# Shaping a nanobody interface against a DUF2019 domain-containing protein

The target is a DUF2019 domain-containing protein from Micrococcaceae, possibly a single domain of it: MTLNTEEIRERYRKLALEWDASKDDPKKANRAFKKHHSFYKEIRNLESGRIAIELLREDPAPVVRLLAATHCLPFDPGPSEKVLTELEGGVGTYAVDAKYTLINFRSGTLNLDW

The starting binder is a nanobody (VHH): QVQLQESGGGLVQPGGSLRLSCAASGSLSYMVEMGWYRQTPGNQRELVATITFMGLSYYADSLKGRFTISRENAENTVYLQMNSLKPEDTAIYYCKYVQLVGGGDLETYWGQGTQVTVSS

Modelled complex:
């Protein structure tokens, strides 16, 4: 394994923030989101990856909390739903995404394998 | 300005299928959600299905299982696959597009509508 938990946390966080910063350019936003998702898929089956994502549910940045909580739903749903519920209750960009993440998870239609 | 191009409506027999598409173009920014509403005469528009940037979907409860919304990768196009159509699905179907603009404001755009008619 070439990346430890801290390196995974750093890269996951960096890619999430790149997506967050790309909102003024739809093509850039699509590329950034796909890069983040690809990295999540690389590390989600590693214990160090799962630990890194769990820790990121408490990150100061809302975009990082959104993505980390979404990605932890399959294996740690209780705390992850709390984070998403808090984001849904807030104002701004990610409340809608948090709302539909919860809806899709609770109905069994959340797809993270794309 | 954002332009929405809808297509795929028409006349179909009960039990049939149609696929609607809606493509957004113009001065696009971050898409928050995009989807379909429908309207019959004398009634308000009602939600059919919506999908977010992240690919998360939501359906009106009465339509779940017969209709599927999807989003083309790296495109600002959504599709509504409508199967097992019934006469009560007859309506004008409107594309809705919501984007985030400067200052955190949302802008909502509607398509011109495409007629779906389900009859013998």
């Amino acid at each position: 394994m070439t990346l430890n938990t801290e390196e995974i946390r750093e890269r996951y966080r960096k890619l999430a923030l790149e997506w967050d910063a790309s909102k003024d350019d739809p093509k850039k936003a699509n590329r950034a989101f796909k890069k983040h998702h690809s990295f999540y898929k690389e590390i989600r089956n590693l214990e160090s990856g799962r630990i890194a994502i769990e820790l990121l549910r408490e990150d100061p940045a809302p975009v990082v909390r959104l993505l980390a909580a979404t990605h932890c739903l399959p294996f740690d749903p209780g705390p992850s739903e709390k984070v998403l519920t808090e984001l849904e209750g807030g104002v701004g960009t990610y409340a809608v995404d948090a709302k539909y993440t919860l809806i899709n998870f609770r109905s069994g239609t959340l797809n993270l394998d794309w | 300005q954002v332009q929405l191009q809808e297509s795929g409506g028409g006349l179909v027999q009960p039990g049939g299928s149609l696929r609607l598409s809606c493509a957004a173009s113009g001065s696009l920014s971050y898409m928050v959600e995009m989807g379909w509403y429908r309207q019959t005469p004398g009634n308000q528009r009602e939600l059919v299905a919506t999908i977010t940037f992240m690919g998360l979907s939501y359906y009106a409860d009465s339509l779940k299982g017969r209709f599927t919304i999807s989003r083309e990768n790296a495109e600002n196009t959504v599709y509504l696959q409508m199967n097992s159509l019934k006469p009560e699905d007859t309506a004008i179907y409107y594309c809705k597009y919501v984007q985030l603009v400067g200052g955190g404001d949302l802008e909502t755009y509607w398509g011109q509508g495409t007629q779906v008619t389900v009859s013998s």

The site is mostly helical. On one side, binder F53 and M54 of CDR2 lie against target W19 and F33, while Y30 of CDR1 meets target W19 and K23. On the other, binder T50, T52, L56 and Y58 gather around target Y100, and the backbone of binder S57 hydrogen-bonds to target N104. Binder V32 rests on target V96, and L100 of CDR3 on target T93.

Residues are numbered sequentially along each chain, without an antibody numbering scheme. Substitutions are always in the binder, and each variant is compared with its parent, the best design up to that point. All structures and changes in binding are computed predictions, unconfirmed by measurement.

## 1. V32F

Per the model, V32F probably lowers affinity for the target sharply. In the parent, this CDR1 valine sits against target V96. With phenylalanine, the binder cannot be placed reliably, so there are no new contacts to interpret. A reasonable inference is that the ring is too large for the space that valine fills. The parent keeps V32.

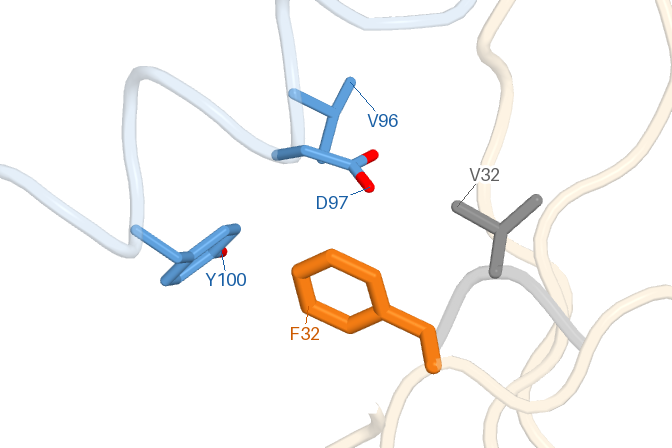
V32F near target V96, D97 and Y100, with the old side chain in gray, the new one in orange and target residues in blue. Each close-up shows one of several predicted models, with close polar atoms joined by dashes; some don't hold up in repeat predictions, and the text doesn't count them.

## 2. L100E

The modelled interface after L100E is plausibly more stable. Leucine at this CDR3 position only packs against target T93. Glutamate keeps that contact, hydrogen-bonds to the same threonine and forms a salt bridge with target K23, although binder L56 loses its packing on target N104. A carboxylate seems better matched than a hydrocarbon to a spot bordered by a hydroxyl and a positive charge. This variant becomes the parent.

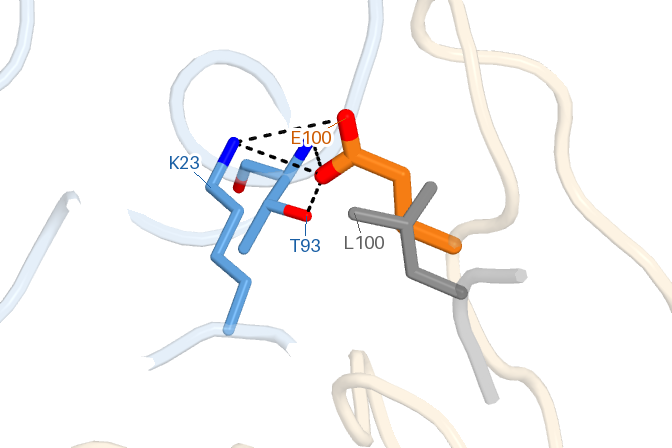
L100E beside target K23 and T93.

## 3. L56G

Here L56G is predicted to keep binding steady. The CDR2 leucine lies against target Y100 and T101, whereas glycine only grazes target Y100 and N104. Removing a whole side chain at no clear cost suggests that this packing contributes little on balance: a visible contact need not be an important one. With no gain, the parent stays.

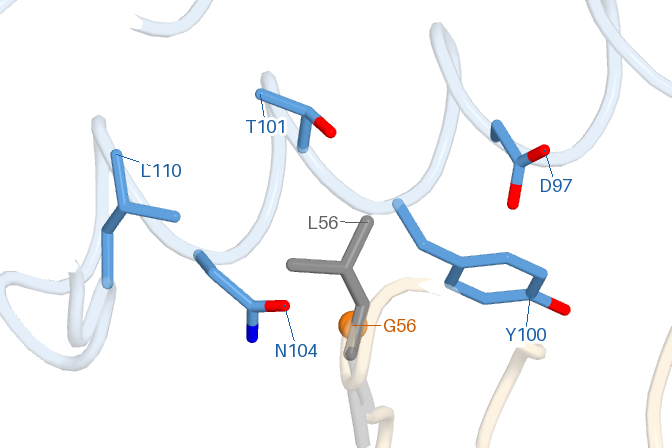
L56G among target D97, Y100, T101, N104 and L110.

## 4. Y30E/Y58W

According to the model, Y30E/Y58W probably causes a large drop in affinity. In the parent, binder Y30 leans on target W19 and K23, and binder Y58 on target Y100 and I103. The variant has no dependable bound arrangement. The new charge in CDR1, the larger ring in CDR2 or both could be responsible, and the pair is dropped.

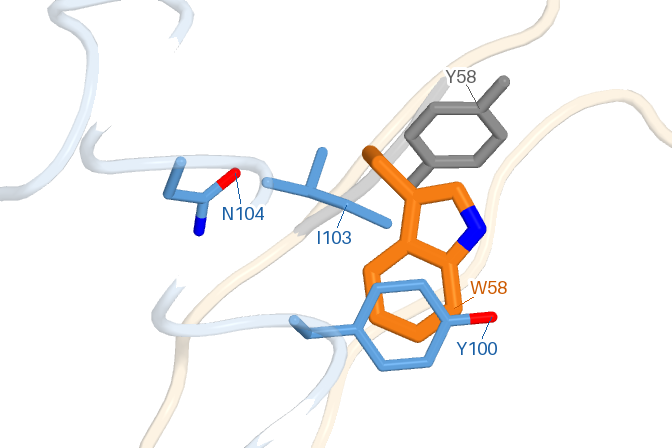
Y58W, with the variant laid onto the parent's pose, near target Y100, I103 and N104.

## 5. S57T

After S57T, the computed interface is plausibly more stable. Both serine and threonine hydrogen-bond to target N104 through their backbone, so the contacts do not explain the gain. Threonine branches at its beta carbon and might steady this stretch of CDR2, but that is conjecture. S57T joins L100E in the parent.

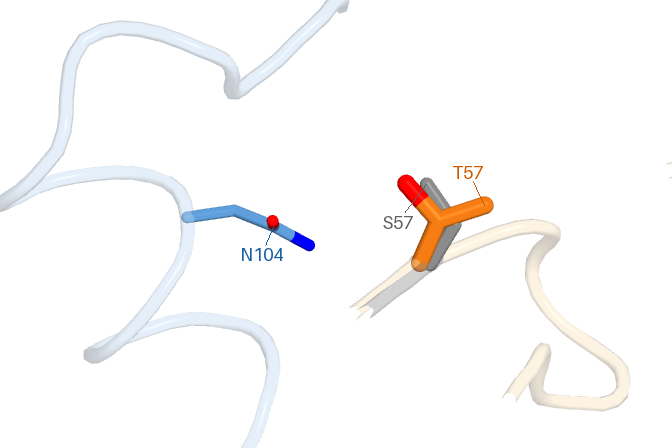
S57T next to target N104.

## 6. G104S

Here G104S leaves predicted binding about where it was. This CDR3 position only brushes target G92, whether it holds glycine or serine. The added hydroxyl apparently finds no useful partner, and the glycine stays.

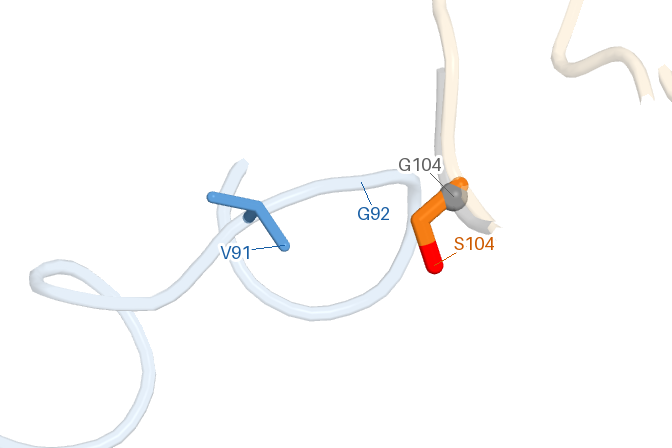
G104S near target V91 and G92.

## 7. Y58S

Per the model, Y58S probably does not alter affinity. Tyrosine reaches target Y100 and I103, while serine retains only the contact with target Y100. Meanwhile binder E33 gains a hydrogen bond to that same target tyrosine, which may offset the lost packing. A ring appears dispensable at binder position 58, but the substitution is not carried forward.

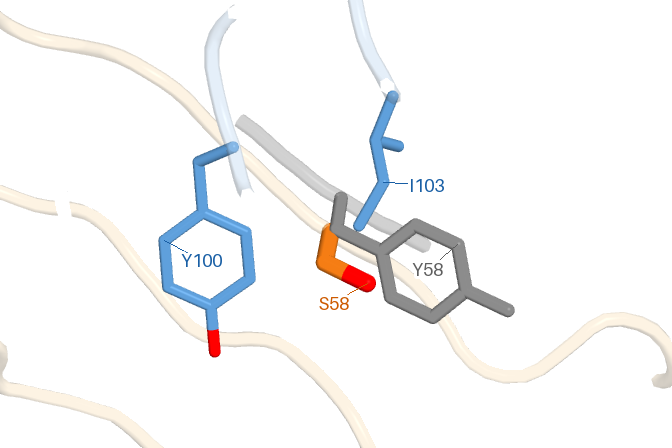
Y58S beside target Y100 and I103.

## 8. E33D

The modelled interface after E33D is plausibly as stable as before. The parent's CDR1 glutamate makes only glancing contact with target V96 and Y100, and the shorter aspartate has no persistent contact at all. The charge is preserved and there seems to be little interaction to lose. The parent retains E33.

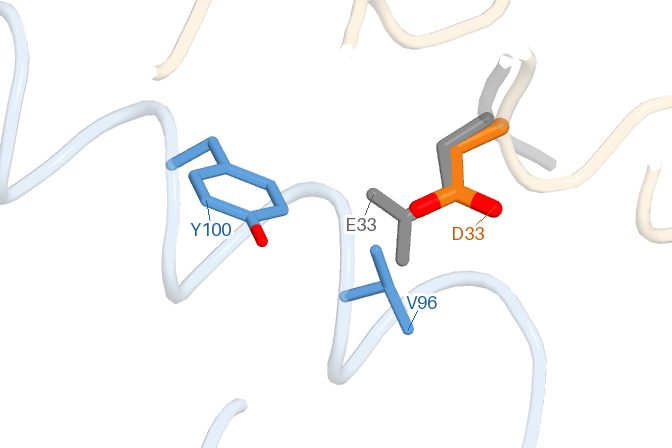
E33D near target V96 and Y100.

## 9. L56Q

Here L56Q is expected to hold binding steady. Glutamine covers target Y100 and T101 as leucine does and adds a hydrogen bond to target N104. Binder T52 also gains one to target D97. Polar groups give up bonds to water when they pair across an interface, which may be why these additions bring no net benefit. Leucine remains.

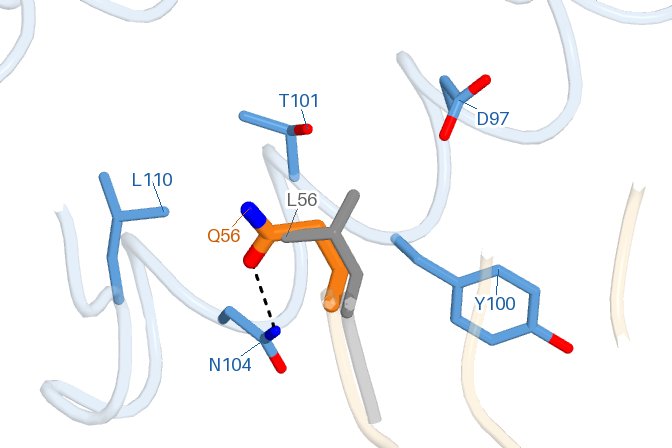
L56Q among target D97, Y100, T101, N104 and L110.

## 10. L28Y

The model indicates that L28Y probably boosts affinity. Leucine at this CDR1 position has no lasting contact with the target, whereas tyrosine reaches target P26 at the edge of the site. Aromatic rings often pack favorably against proline, and that pairing is a likely source of the gain. The parent now carries L28Y/S57T/L100E.

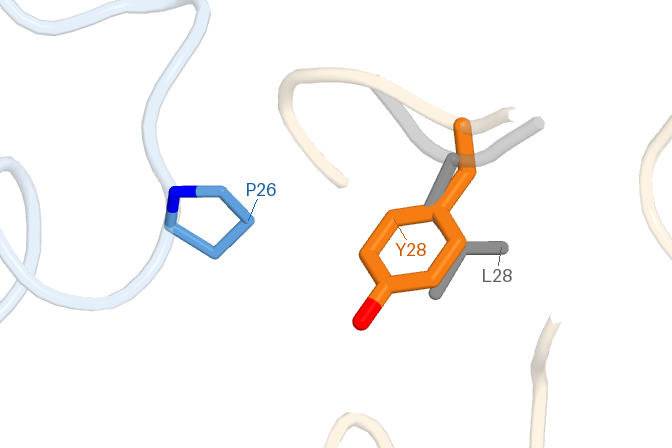
L28Y next to target P26.

## 11. F53T

The predicted interface after F53T is plausibly less stable. The CDR2 phenylalanine spans target W19, A29, N30 and F33, and of these threonine reaches only W19. Elsewhere, binder T52 gains a hydrogen bond to target D97 and binder M54 meets target L66, while binder L56 loses contact with target N104. The gains apparently cannot replace a broad ring on a largely hydrophobic patch. The parent keeps F53.

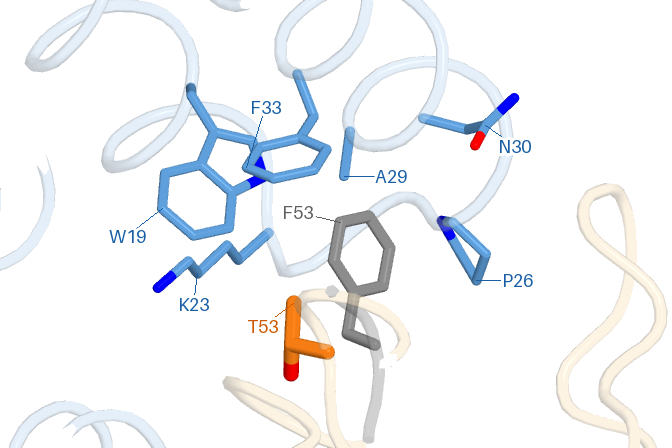
F53T among target W19, K23, P26, A29, N30 and F33.

## 12. Y30F/T57M

Here Y30F/T57M lowers predicted binding. Binder Y30 in the current parent packs against target K23 and T93 and shares a backbone-to-backbone hydrogen bond with that lysine. Phenylalanine keeps only the packing on the lysine. Binder M57 preserves the backbone bond to target N104, though binder L56 loses its contact there.

New contacts from binder T52, M54 and N73 do not make up the difference. A looser hold by CDR1 and the loss of threonine in CDR2 are both possible causes, and the pair cannot separate them. Neither substitution is kept.

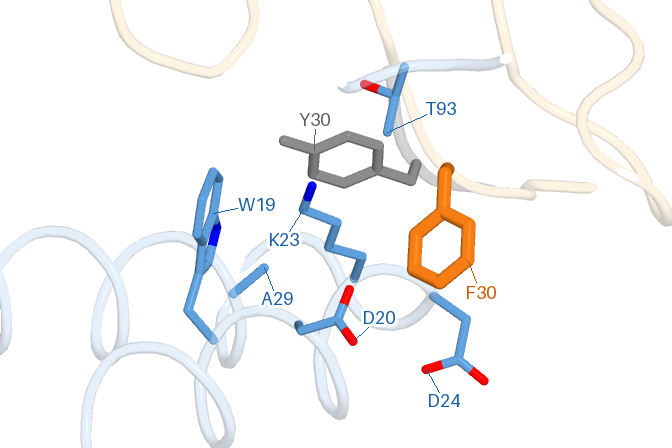
Y30F near target W19, K23, A29 and T93.

## 13. E100L

Per the model, E100L probably lowers affinity by a wide margin. In this parent the glutamate hydrogen-bonds to target T93, without the salt bridge seen earlier. The restored leucine touches target K23 and T93, but its side chain cannot form that bond. Binder Y30 and V32 also lose target T93, and binder L106 loses target G92, while binder N73 picks up target K34. The hydrogen bond may therefore help seat both CDR1 and CDR3. Glutamate stays.

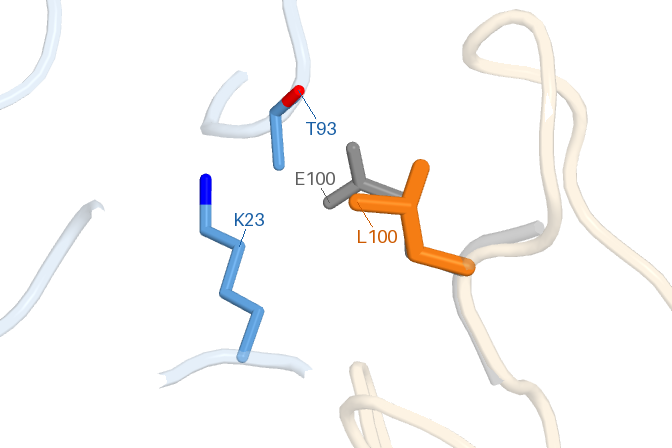
E100L beside target K23 and T93.

## 14. E100R

After E100R, the modelled interface is plausibly far less stable. In place of glutamate's hydrogen bond to target T93, arginine bonds to that residue's backbone, packs against target T93 and Y94, and forms a salt bridge with target D97. Yet binder Y30, V32 and L106 lose the same contacts as with leucine. Arginine seems to make its own interactions at its neighbors' expense, and its charge may be unwelcome near target K23. The parent is unchanged.

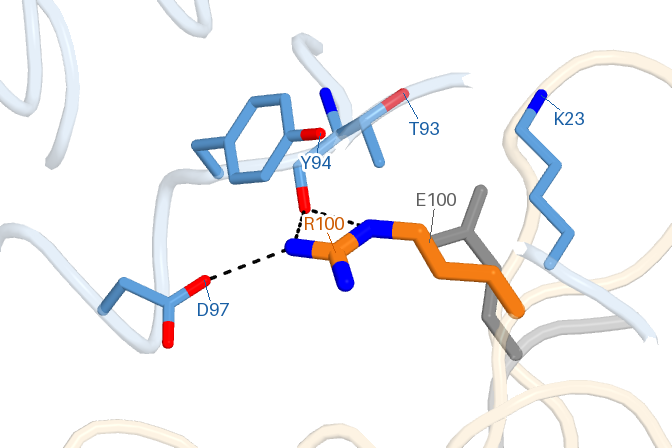
E100R among target K23, T93, Y94 and D97.

## 15. F53M

Here F53M is predicted to weaken binding. Methionine only skims target W19 and D97, giving up the ring's packing on target W19, A29, N30 and F33. As with F53T, binder T52 gains a bond to target D97 and binder L56 loses target N104. Together these variants suggest that hydrophobicity alone is insufficient and that the patch favors a flat aromatic surface. Phenylalanine is retained.

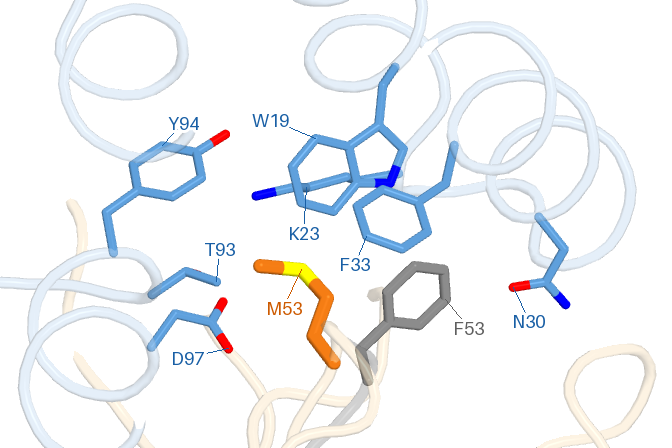
F53M near target W19, N30, F33 and D97.

## 16. L56M

In the model, L56M probably leaves affinity unchanged. Leucine in this parent contacts target D97, Y100, T101 and N104. Methionine exchanges target D97 for L110, and binder M54 gains contact with target L66. This looks like an even trade at a position that also accepts glycine and glutamine. The substitution is not adopted.

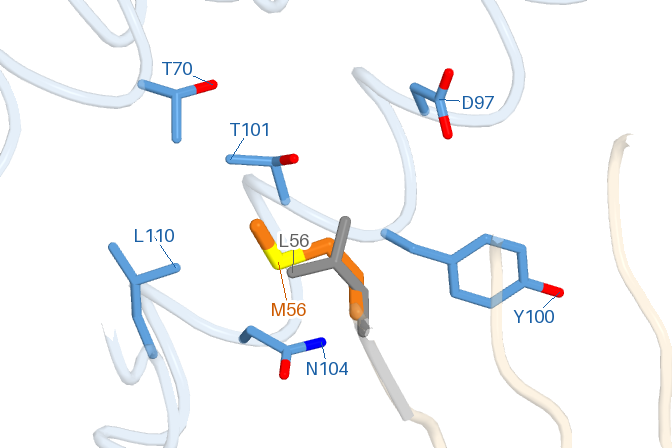
L56M among target D97, Y100, T101, N104 and L110.

## 17. L56I

The computed interface after L56I is plausibly less stable. Of leucine's partners, isoleucine keeps only target Y100. Binder F53 also loses target N30 and F33, although binder E33 gains contact with target V96 and binder T52 with target D97.

Since glycine is tolerated here in an earlier parent, lost packing at position 56 is an unlikely explanation by itself. More probably, isoleucine's beta branch shifts CDR2 and disturbs the seating of binder F53. Leucine stays.

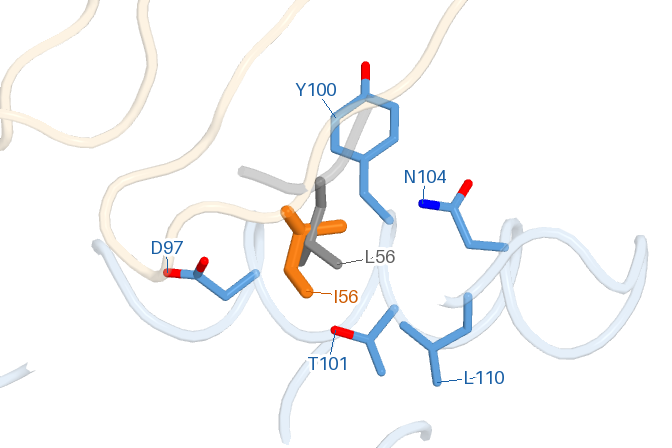
L56I among target D97, Y100, T101, N104 and L110.

## 18. Y30T/Y58N

Here Y30T/Y58N raises predicted binding. Binder T30 retains tyrosine's packing and backbone hydrogen bond with target K23 and adds a further bond to that lysine's backbone. It gives up target T93 and settles against target P26 and A29.

Binder N58 stays on target Y100 but no longer reaches target I103. Target Y100 also gains packing from binder E33 and a hydrogen bond from binder T50, while binder R71 loses its bond to target N30. Smaller polar side chains may allow a closer fit on both sides of the site, but neither substitution is tested alone, so the credit belongs to the pair. Both enter the parent.

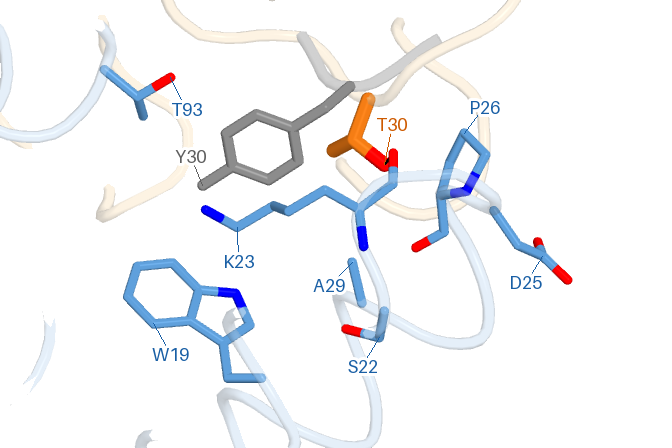
Y30T near target K23, P26, A29 and T93.

## 19. L56N/L106F

Per the model, L56N/L106F probably reduces affinity. Asparagine keeps leucine's contacts with target Y100 and N104 and replaces packing on target T101 with a hydrogen bond. In CDR3, phenylalanine extends leucine's contact with target G92 to target T93 and V96.

Elsewhere, binder Y28, M54 and R71 gain contacts, but binder T30 loses target P26, and binder E33 loses both its hydrogen bond and its packing with target Y100. These losses may outweigh the additions, though neither substitution can be singled out. The pair is dropped.

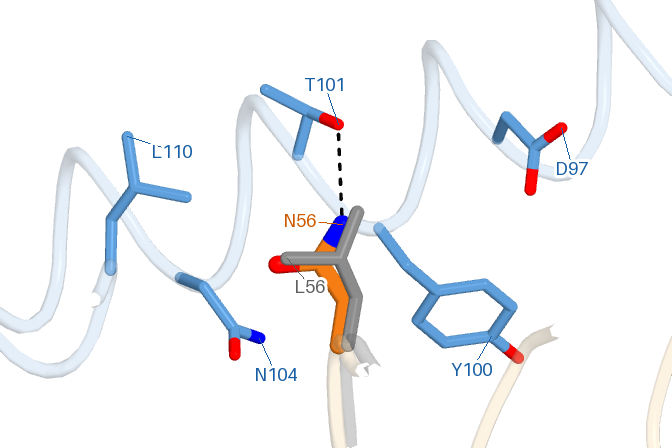
L56N among target D97, Y100, T101, N104 and L110.

## The resulting design and what the target favors

The best design overall is variant 18, carrying L28Y/Y30T/S57T/Y58N/L100E: QVQLQESGGGLVQPGGSLRLSCAASGSYSTMVEMGWYRQTPGNQRELVATITFMGLTNYADSLKGRFTISRENAENTVYLQMNSLKPEDTAIYYCKYVQEVGGGDLETYWGQGTQVTVSS

It is predicted to bind far better than the starting nanobody, and its interface is modelled with confidence.

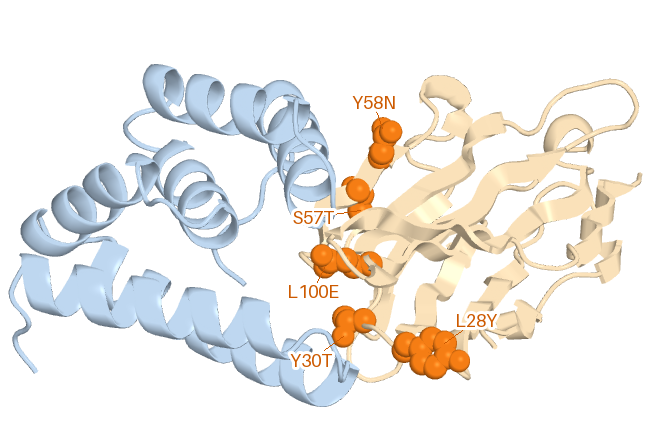
The whole final complex, with the target in pale blue, the binder in pale orange and side chains that differ from the start as orange spheres.

The predictions favor an aromatic ring at binder position 53, where phenylalanine covers target W19 and F33 alongside binder M54. They favor glutamate at binder position 100, hydrogen-bonded to target T93, and a compact valine at binder position 32, against target T93 and V96. Target Y100 is held by mixed packing and hydrogen bonding from binder E33, T50, T52, L56 and N58.

Around these anchors, the predictions prefer the small polar pair T30 and N58 in the binder, with the threonine bonded to the backbone of target K23. They also prefer binder T57 and Y28, for less certain reasons: the first adds no contact, and the second's packing on target P26 does not persist in the final model. Binder position 56 accepts glycine, glutamine or methionine without benefit, and E33D and G104S make little difference in the parent where they are tried.

The predictions argue against a bulky ring at binder position 32, threonine or methionine at 53, isoleucine at 56, and leucine or arginine at 100. Y30E/Y58W, Y30F/T57M and L56N/L106F are disfavored as pairs. Extra contacts at a substituted residue are no guarantee of better predicted binding, so each side chain is best judged together with what its neighbors gain or lose.